# Side-chain changes in a minibinder for a Xanthocytophaga SH3 beta-barrel fold-containing protein

A phenylalanine near the N terminus of the target, an SH3 beta-barrel fold-containing protein from Xanthocytophaga, offers its ring to the binder from a largely helical surface. The site continues across alanines, leucines and lysines to a hydrophobic C-terminal stretch.

Target sequence: MKALSNFRLLVMQKAWNLVKETGITLAQALKDAWALVKLQAVKALMKLGAVLVTFRKVDGTVTTRKATRKMDLIPAEKHPKYPARENEYIWVLPFFDTEKQAWRSLKAENLISFSIL

Starting minibinder, 67 residues: DSPYEAFNAILKGVLSRQLRKHFKKNPGASRAERRALARRVAKIRRKGAAEFAEDFLSNPGFRSYDQ

Co-folded model of the target and the binder:
Amino acid sequence: MKALSNFRLLVMQKAWNLVKETGITLAQALKDAWALVKLQAVKALMKLGAVLVTFRKVDGTVTTRKATRKMDLIPAEKHPKYPARENEYIWVLPFFDTEKQAWRSLKAENLISFSIL
Amino acid sequence: DSPYEAFNAILKGVLSRQLRKHFKKNPGASRAERRALARRVAKIRRKGAAEFAEDFLSNPGFRSYDQ
């Protein structure tokens, strides 16, 4: 049995739990569950360096930012004061915008694409 | 079968597409340059899959909606 098939079953289970907890359709729950997977991919890559992320802003416009969560790339005075991993809300990914030199947040539903090249 | 292998497979597809797009934009790259970039991307893929697996196994929020 392939590892991707087993992971797909876990994503399906997450989707069913979303249906049961919130009452949304299974189709929407699957979309949300795969959006989480995509966000987790971006989070993992941001720990390794800078990632170009394309996302929808609150005003509906699309933007691309050079984002990172690798502390070596973030000025020491901008580092978080406290560990952020406890009680982390998985639908939102904080990142450091290397061009604006400020922390931003990215919602799973607003992520469009990403690139490491 | 592990979260690492699943995420590694997902990243392989995504990053291979990015690499192909990069070479399409940069057709003058030598064979050695193409191989060097491909090796660097594969290293990032494997490290990224390891980070995902660590986060997934240690973070109950992915397995629970209440987060």
């Amino acid at each position: 049995m392939k590892a991707l098939s087993n992971f797909r079953l876990l994503v399906m289970q997450k989707a069913w739990n979303l249906v049961k907890e919130t009452g949304i359709t299974l189709a929407q729950a699957l979309k949300d569950a795969w959006a989480l997977v995509k966000l987790q991919a971006v989070k993992a890559l941001m720990k390794l360096g800078a990632v170009l992320v394309t996302f929808r802003k609150v005003d509906g416009t699309v933007t691309t930012r050079k984002a990172t969560r690798k502390m070596d790339l973030i000025p020491a005075e901008k580092h978080p004061k406290y560990p952020a991993r406890e009680n982390e809300y998985i639908w939102v990914l904080p990142f450091f915008d290397t061009e604006k030199q400020a922390w931003r947040s990215l919602k799973a539903e607003n992520l469009i694409s990403f690139s490491i090249l | 079968d592990s979260p690492y292998e699943a995420f590694n497979a997902i990243l392989k597809g995504v990053l291979s597409r990015q690499l192909r797009k990069h070479f399409k934009k940069n057709p003058g790259a030598s064979r050695a340059e193409r191989r060097a970039l491909a090796r660097r991307v594969a290293k990032i893929r494997r490290k990224g899959a390891a980070e995902f697996a660590e986060d997934f196994l240690s973070n109950p929020g992915f397995r629970s909606y209440d987060q």

That ring, target F7, initially meets binder A6, I10 and F52. Binder helices 1 and 2 also cover the target's end, F114 to L117, while helix 3 lies against target K14, L36 and V37. All structures here are computed, and whether a mutation helps or harms binding is a prediction that no measurement has checked.

## F7→Q

Replacing the binder's own F7, in helix 1, with glutamine gives a far poorer predicted binder. The ring rests on target A41 and A44, whereas glutamine finds no lasting partner. The binder shifts, bringing its L11 onto target A41 and taking its V41 off target I116. A polar amide is probably a poor cover for the alanine methyl groups.

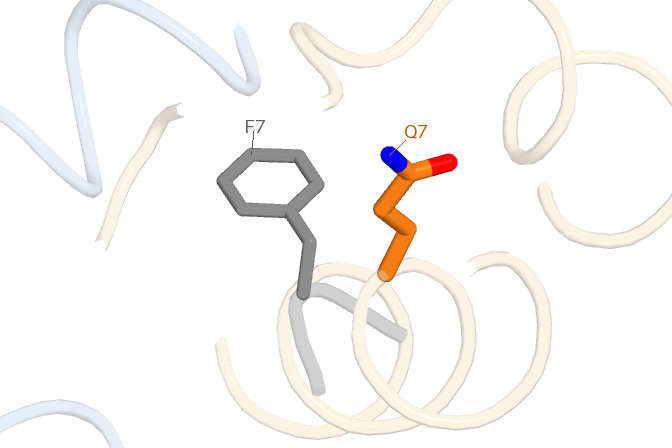
F7→Q, with the old binder laid onto the new pose and the old side chain gray, the new orange; target residues, blue in close-ups, are too distant to appear here. In every panel, a dashed line is a polar contact in that particular model; the description keeps to bonds found in a majority of the models.

## Q18→K and N59→D

With Q18→K in helix 1 and N59→D in a loop, the modelled interface deteriorates sharply. Binder Q18 hydrogen-bonds to the backbone of target F114 and I116 and touches S115; lysine merely leans on F114. D59 gains a salt bridge to target K14 as the binder shifts. Lysine cannot both donate and accept hydrogen bonds as an amide does, which may explain the loss, though neither mutation is tested alone.

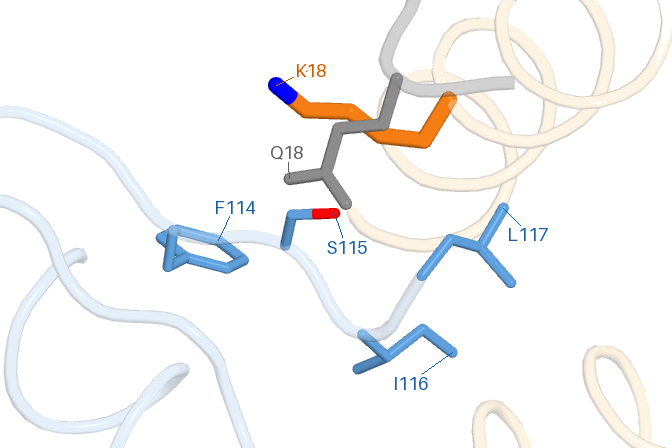
Q18→K beside target F114, S115, I116 and L117.

## L15→S and D55→Y

The mutant combining L15→S in helix 1 and D55→Y in helix 2 is a much poorer predicted binder. It cannot be placed reliably, so its contacts are unknown. Beforehand, binder L15 sits against target I116 and binder D55 pairs with target K47. Serine removes hydrophobic bulk and tyrosine removes the charge, and either could be costly.

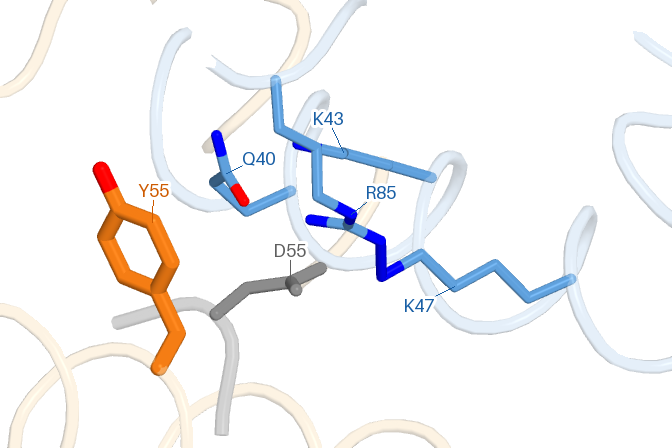
D55→Y laid onto the earlier design's pose, near target Q40, K43, K47 and R85.

## F7→L and Q18→M

Making F7→L and Q18→M together in helix 1 causes a large deterioration in the modelled interface. No dependable binding arrangement emerges. Leucine is hydrophobic but lacks the flat face that covers target A41 and A44, and methionine cannot reproduce the amide's bonds to the target backbone. Hydrophobicity alone seems insufficient at one or both positions.

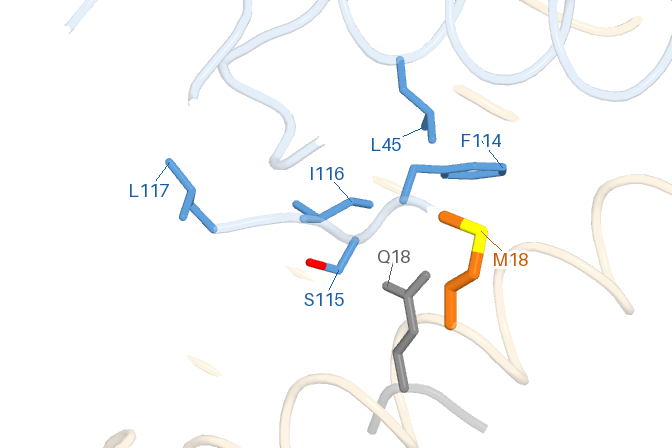
Q18→M with target L45 and F114 through L117.

## A6→L

A6→L, in helix 1, yields a poorer predicted binder. Leucine touches target F7 just as alanine does, but the binder settles differently, and its F62 reaches target I90. The extra bulk gains no new partner in this setting and may be what displaces the binder. The starting sequence remains the best design so far.

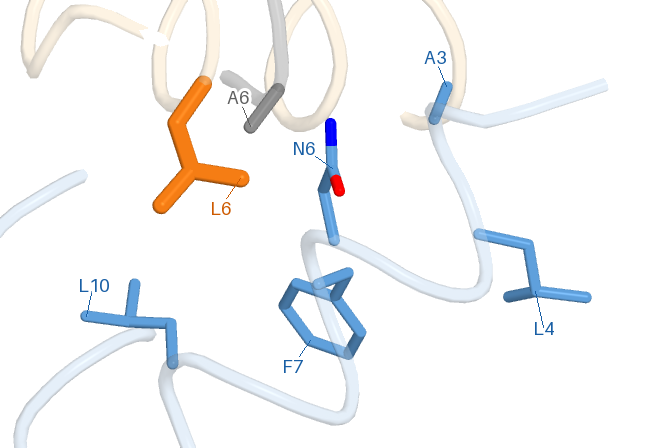
A6→L among target A3, L4, N6, F7 and L10.

## N59→T and F62→M

The loop mutation N59→T and the helix 3 mutation F62→M leave the modelled interface about as good as before. Binder N59 only grazes target K43 and I90, so threonine's lack of a stable contact probably costs little. Methionine keeps the ring's contact with target L36 but gives up V37, while binder Y65 gains target K14. Neither mutation is kept.

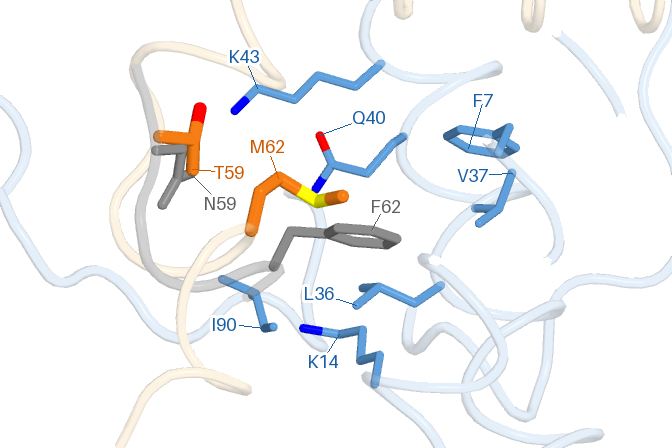
F62→M and N59→T with target residues including K14, L36, V37, K43 and I90.

## F7→R

Arginine in place of binder F7 makes a far poorer predicted binder, with no trustworthy placement on the target. The mutation puts a flexible, charged side chain where the ring covers target A41 and A44. Alanines offer nothing to balance a charge, and this result, like that for glutamine, suggests that the patch needs a nonpolar partner.

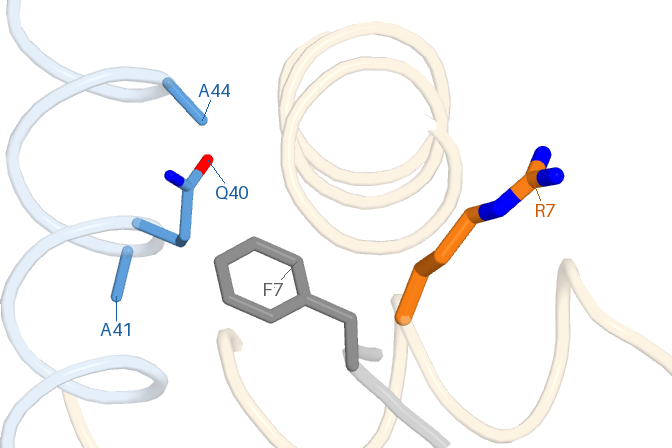
F7→R laid onto the earlier design's pose, beside target Q40, A41 and A44.

## I10→F

When I10→F is made in helix 1, the modelled interface improves. Isoleucine contacts target L4 and F7; phenylalanine keeps F7 and trades L4 for W34 and V37. The larger ring appears to bridge these hydrophobic parts of the target, with aromatic neighbours to lie against. Binder F7 also meets target F7, and binder F62 gains target Q40. This mutant becomes the best design so far.

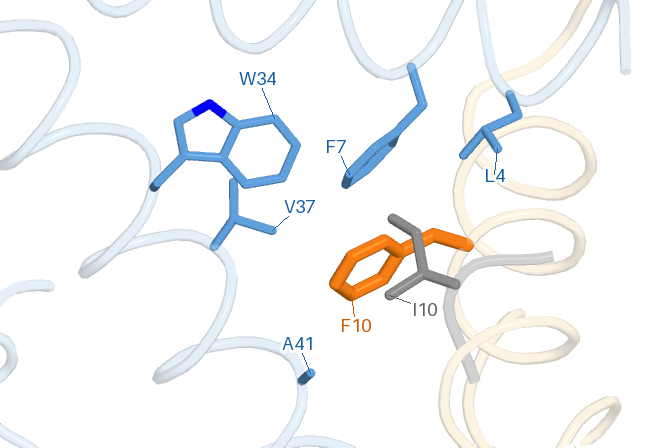
I10→F among target L4, F7, W34, V37 and A41.

## F52→M and F62→L

Adding F52→M in helix 2 and F62→L in helix 3 produces a better predicted binder. Methionine retains the contact with target Q40 and adds A41, while leucine retains target Q40 and I90 and adds L36. Meanwhile, binder D1 lets go of target N6, and binder F7 leaves target A41. Slimmer hydrophobic side chains may fit this surface more easily now that position 10 holds a ring, but the two contributions cannot be separated. Both mutations are carried forward.

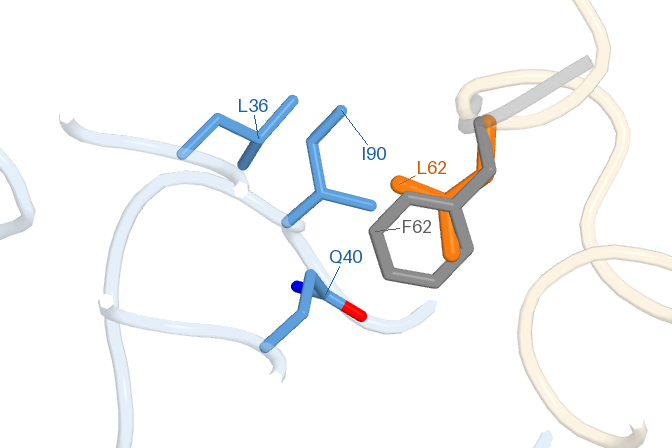
F62→L next to target L36, Q40 and I90.

## Q18→S and L62→H

With Q18→S in helix 1 and L62→H in helix 3, the modelled interface deteriorates. Serine hydrogen-bonds to target S115 but seems too short to make glutamine's bonds to the backbone of target F114 and I116. The more polar histidine holds none of leucine's contacts with target L36, Q40 and I90, and the backbone of binder G61 loses its bond to target K14. New contacts elsewhere, including binder F7 on target L10, do not make up the difference.

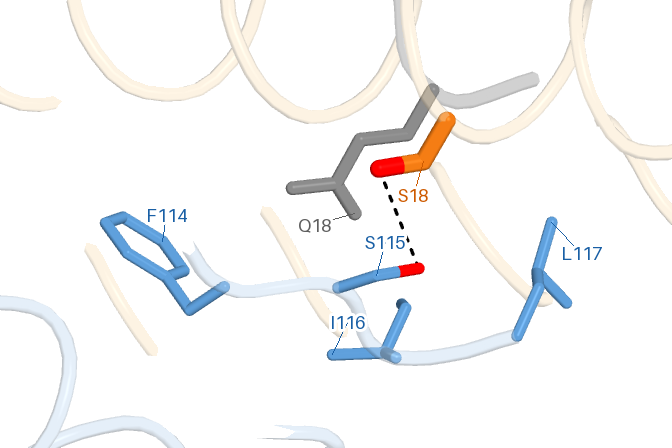
Q18→S alongside target F114, S115, I116 and L117.

## F10→K and F56→I

Pairing F10→K in helix 1 with F56→I in helix 2 gives a poorer predicted binder. Lysine still lies against target F7 but loses V37. Position 56 is marginal either way, brushing target L10 as phenylalanine and Q40 as isoleucine. Helix 3 also loosens, with binder G61 leaving target K14 and binder L62 leaving target L36 and Q40. A charge among hydrophobic residues is a plausible cause, although F56→I may share the blame.

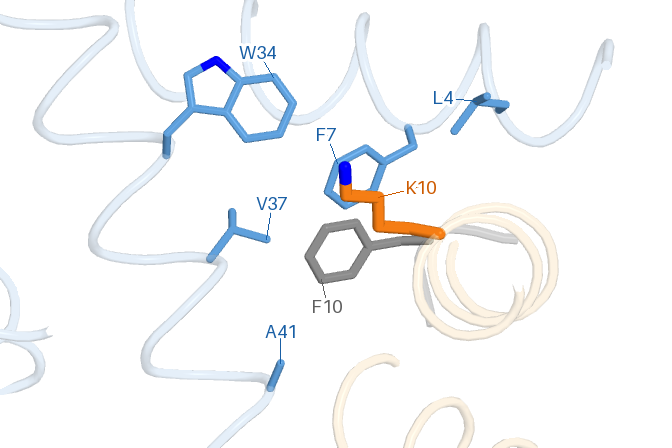
F10→K with target L4, F7, W34, V37 and A41.

## A6→L and E51→I

Together, A6→L in helix 1 and E51→I in helix 2 improve the modelled interface. Leucine now reaches target A3 and N6 as well as F7, and binder D1 touches target A3 and regains its hydrogen bond to N6. Isoleucine gives up glutamate's salt bridge to target K47 but lies against that lysine, keeps A44 and adds L48, a largely nonpolar setting that probably suits it.

A6→L alone is unfavourable in the starting design, so either the intervening mutations make room for it or E51→I outweighs its cost. Both join the best design so far.

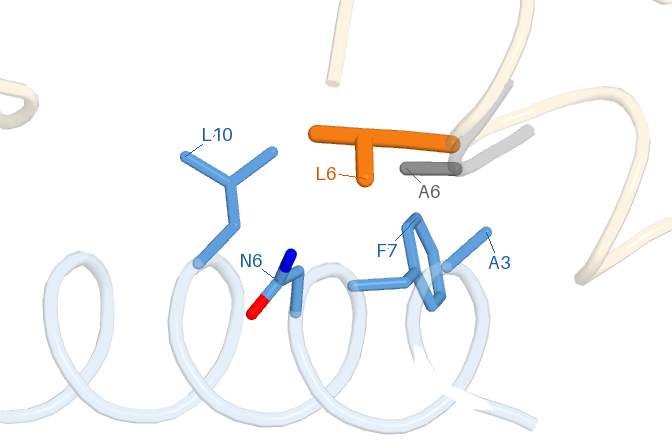
A6→L near target A3, N6, F7 and L10.

## K47→N and D66→E

Binder mutations K47→N in helix 2 and D66→E in the terminal loop leave predicted binding essentially unchanged. Asparagine touches target L48 as lysine does, and either acid at position 66 only skims target N17. Binder N59 picks up target N87 with no evident benefit. Neither position seems sensitive to these swaps, and the mutations are set aside.

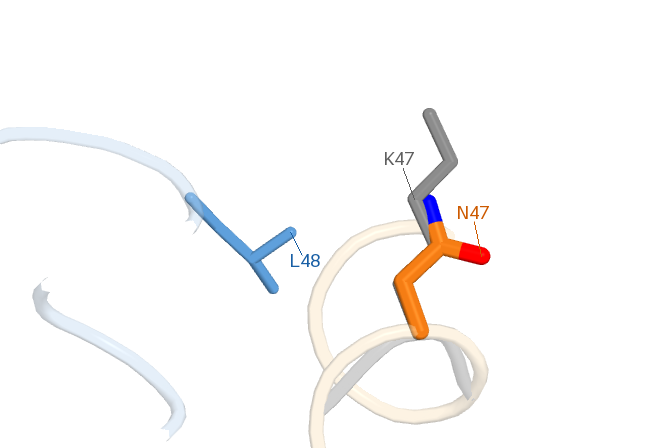
Binder K47→N beside target L48.

## L6→V and A9→L

The helix 1 mutant carrying L6→V and A9→L is a poorer predicted binder. The shorter valine keeps target F7 but loses A3 and N6. Leucine at position 9 meets only target A3 and L4, which alanine already reaches, and binder F10 comes away from target W34. Lost reach at position 6, crowding at position 9, or both could account for the result.

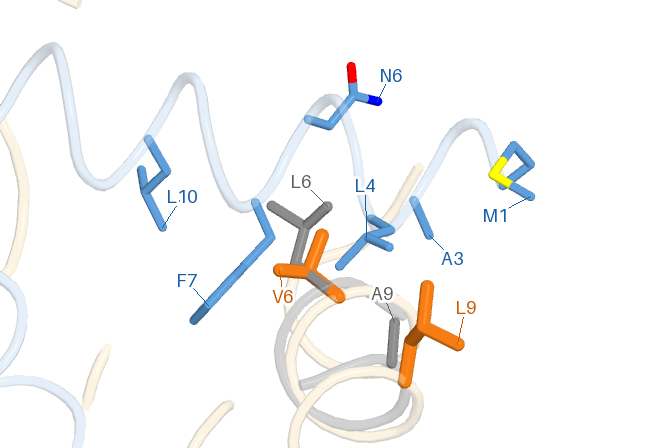
L6→V and A9→L with target M1, A3, L4, N6, F7 and L10.

## Y65→F

Y65→F, in the terminal loop, makes the modelled interface neither better nor worse. Tyrosine rests on target K14; phenylalanine does too, adding a contact with target L36 and a backbone hydrogen bond to N17. The hydroxyl appears dispensable, and the contacts do not explain the lack of a gain. Tyrosine stays.

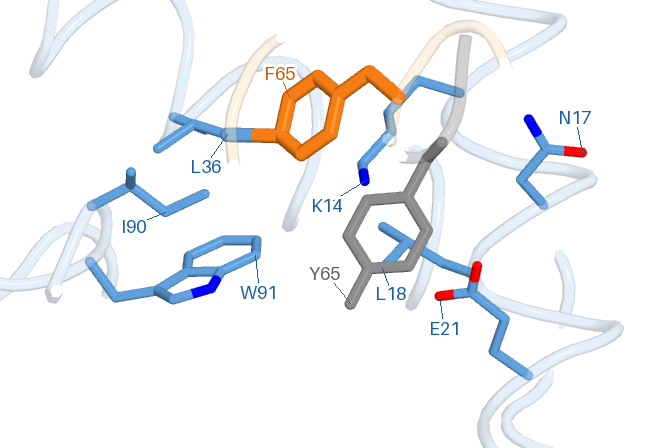
Y65→F among target residues including K14, N17, E21 and L36.

## L6→F and Q18→W

After L6→F and Q18→W, both in helix 1, the modelled interface deteriorates. Phenylalanine adds target L10 to leucine's partners, but binder D1 loses target A3 and binder A9 loses target A3 and L4, as though the ring pushes its neighbours away. Tryptophan lies on target S115 and I116 without glutamine's bonds to the backbone. Binder R40 gains a bond to the backbone of target L117, apparently too little to compensate.

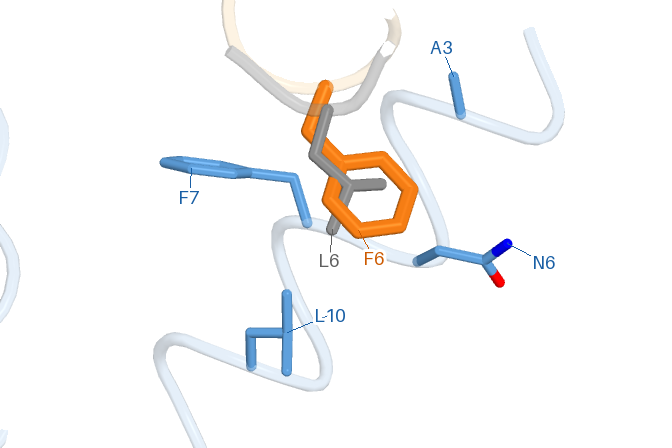
L6→F against target A3, N6, F7 and L10.

## L6→R and M52→R

Introducing L6→R in helix 1 and M52→R in helix 2 results in a much poorer predicted binder. Its position on the target is too uncertain to assign contacts. Leucine covers target A3, N6 and F7, and methionine covers target Q40 and A41. None of these is acidic, so burying arginine at either place is likely to be costly.

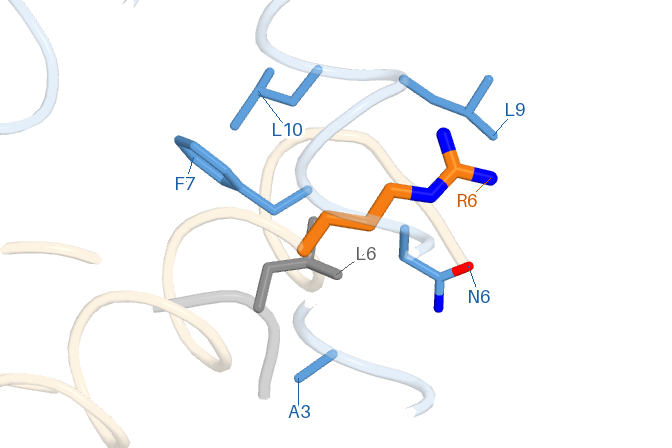
L6→R near target A3, N6, F7, L9 and L10.

## S58→D and L62→N

With S58→D in helix 2 and L62→N in helix 3, the modelled interface holds roughly level. Position 58 has no persistent partner before or after. Asparagine drops leucine's contacts with target Q40 and I90 at no clear cost, which suggests that they are not essential. Neither mutation is adopted.

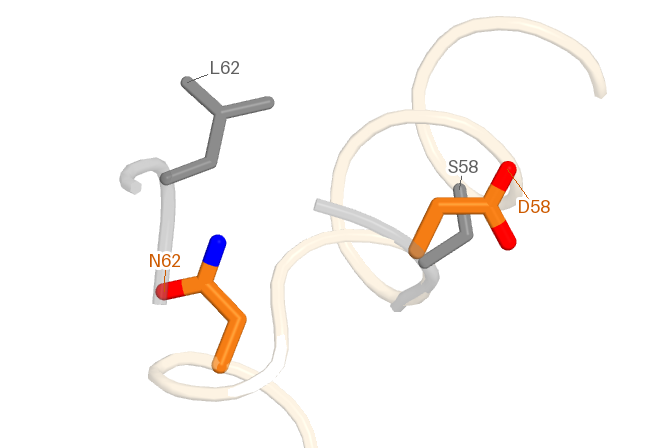
L62→N and S58→D, with the old binder laid onto the new pose and no target residue near enough to draw.

## A6→L, I10→F, E51→I, F52→M and F62→L together

The best design overall carries these five mutations. It is a far better predicted binder than the starting sequence, and its interface is modelled with confidence.

Final sequence: DSPYELFNAFLKGVLSRQLRKHFKKNPGASRAERRALARRVAKIRRKGAAIMAEDFLSNPGLRSYDQ

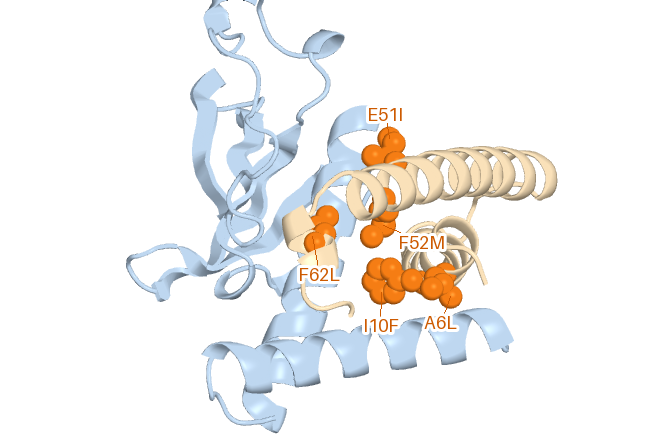
The whole final complex, with the target pale blue, the binder pale orange and the side chains that differ from the start as orange spheres.

The predictions favor hydrophobic cover for the target's helices. The clearest evidence is for phenylalanine at binder positions 7 and 10, both against target F7, with the latter extending to W34 and V37. Paired mutations support leucine at 6 once the other mutations are present, isoleucine at 51 against target A44, K47 and L48, and methionine at 52 against target Q40 and A41. Alanine appears sufficient at 9.

At the target's C terminus, the predictions favor glutamine at binder position 18, bonding to the backbone of F114 and I116, with binder V14, L15 and L19 covering the nearby hydrophobic side chains. Every mutant lacking Q18 fares worse, though each carries a second mutation. Binder L15 and D55, the salt-bridge partner of target K47, are only replaced together and are both best retained.

Binder positions 47, 58, 59, 62, 65 and 66 each tolerate at least one substitution. The predictions argue against polar or charged side chains at 7 and, less directly, against positive charge at 6, 10 or 52 and against exchanging the amide at 18 for hydrophobic bulk.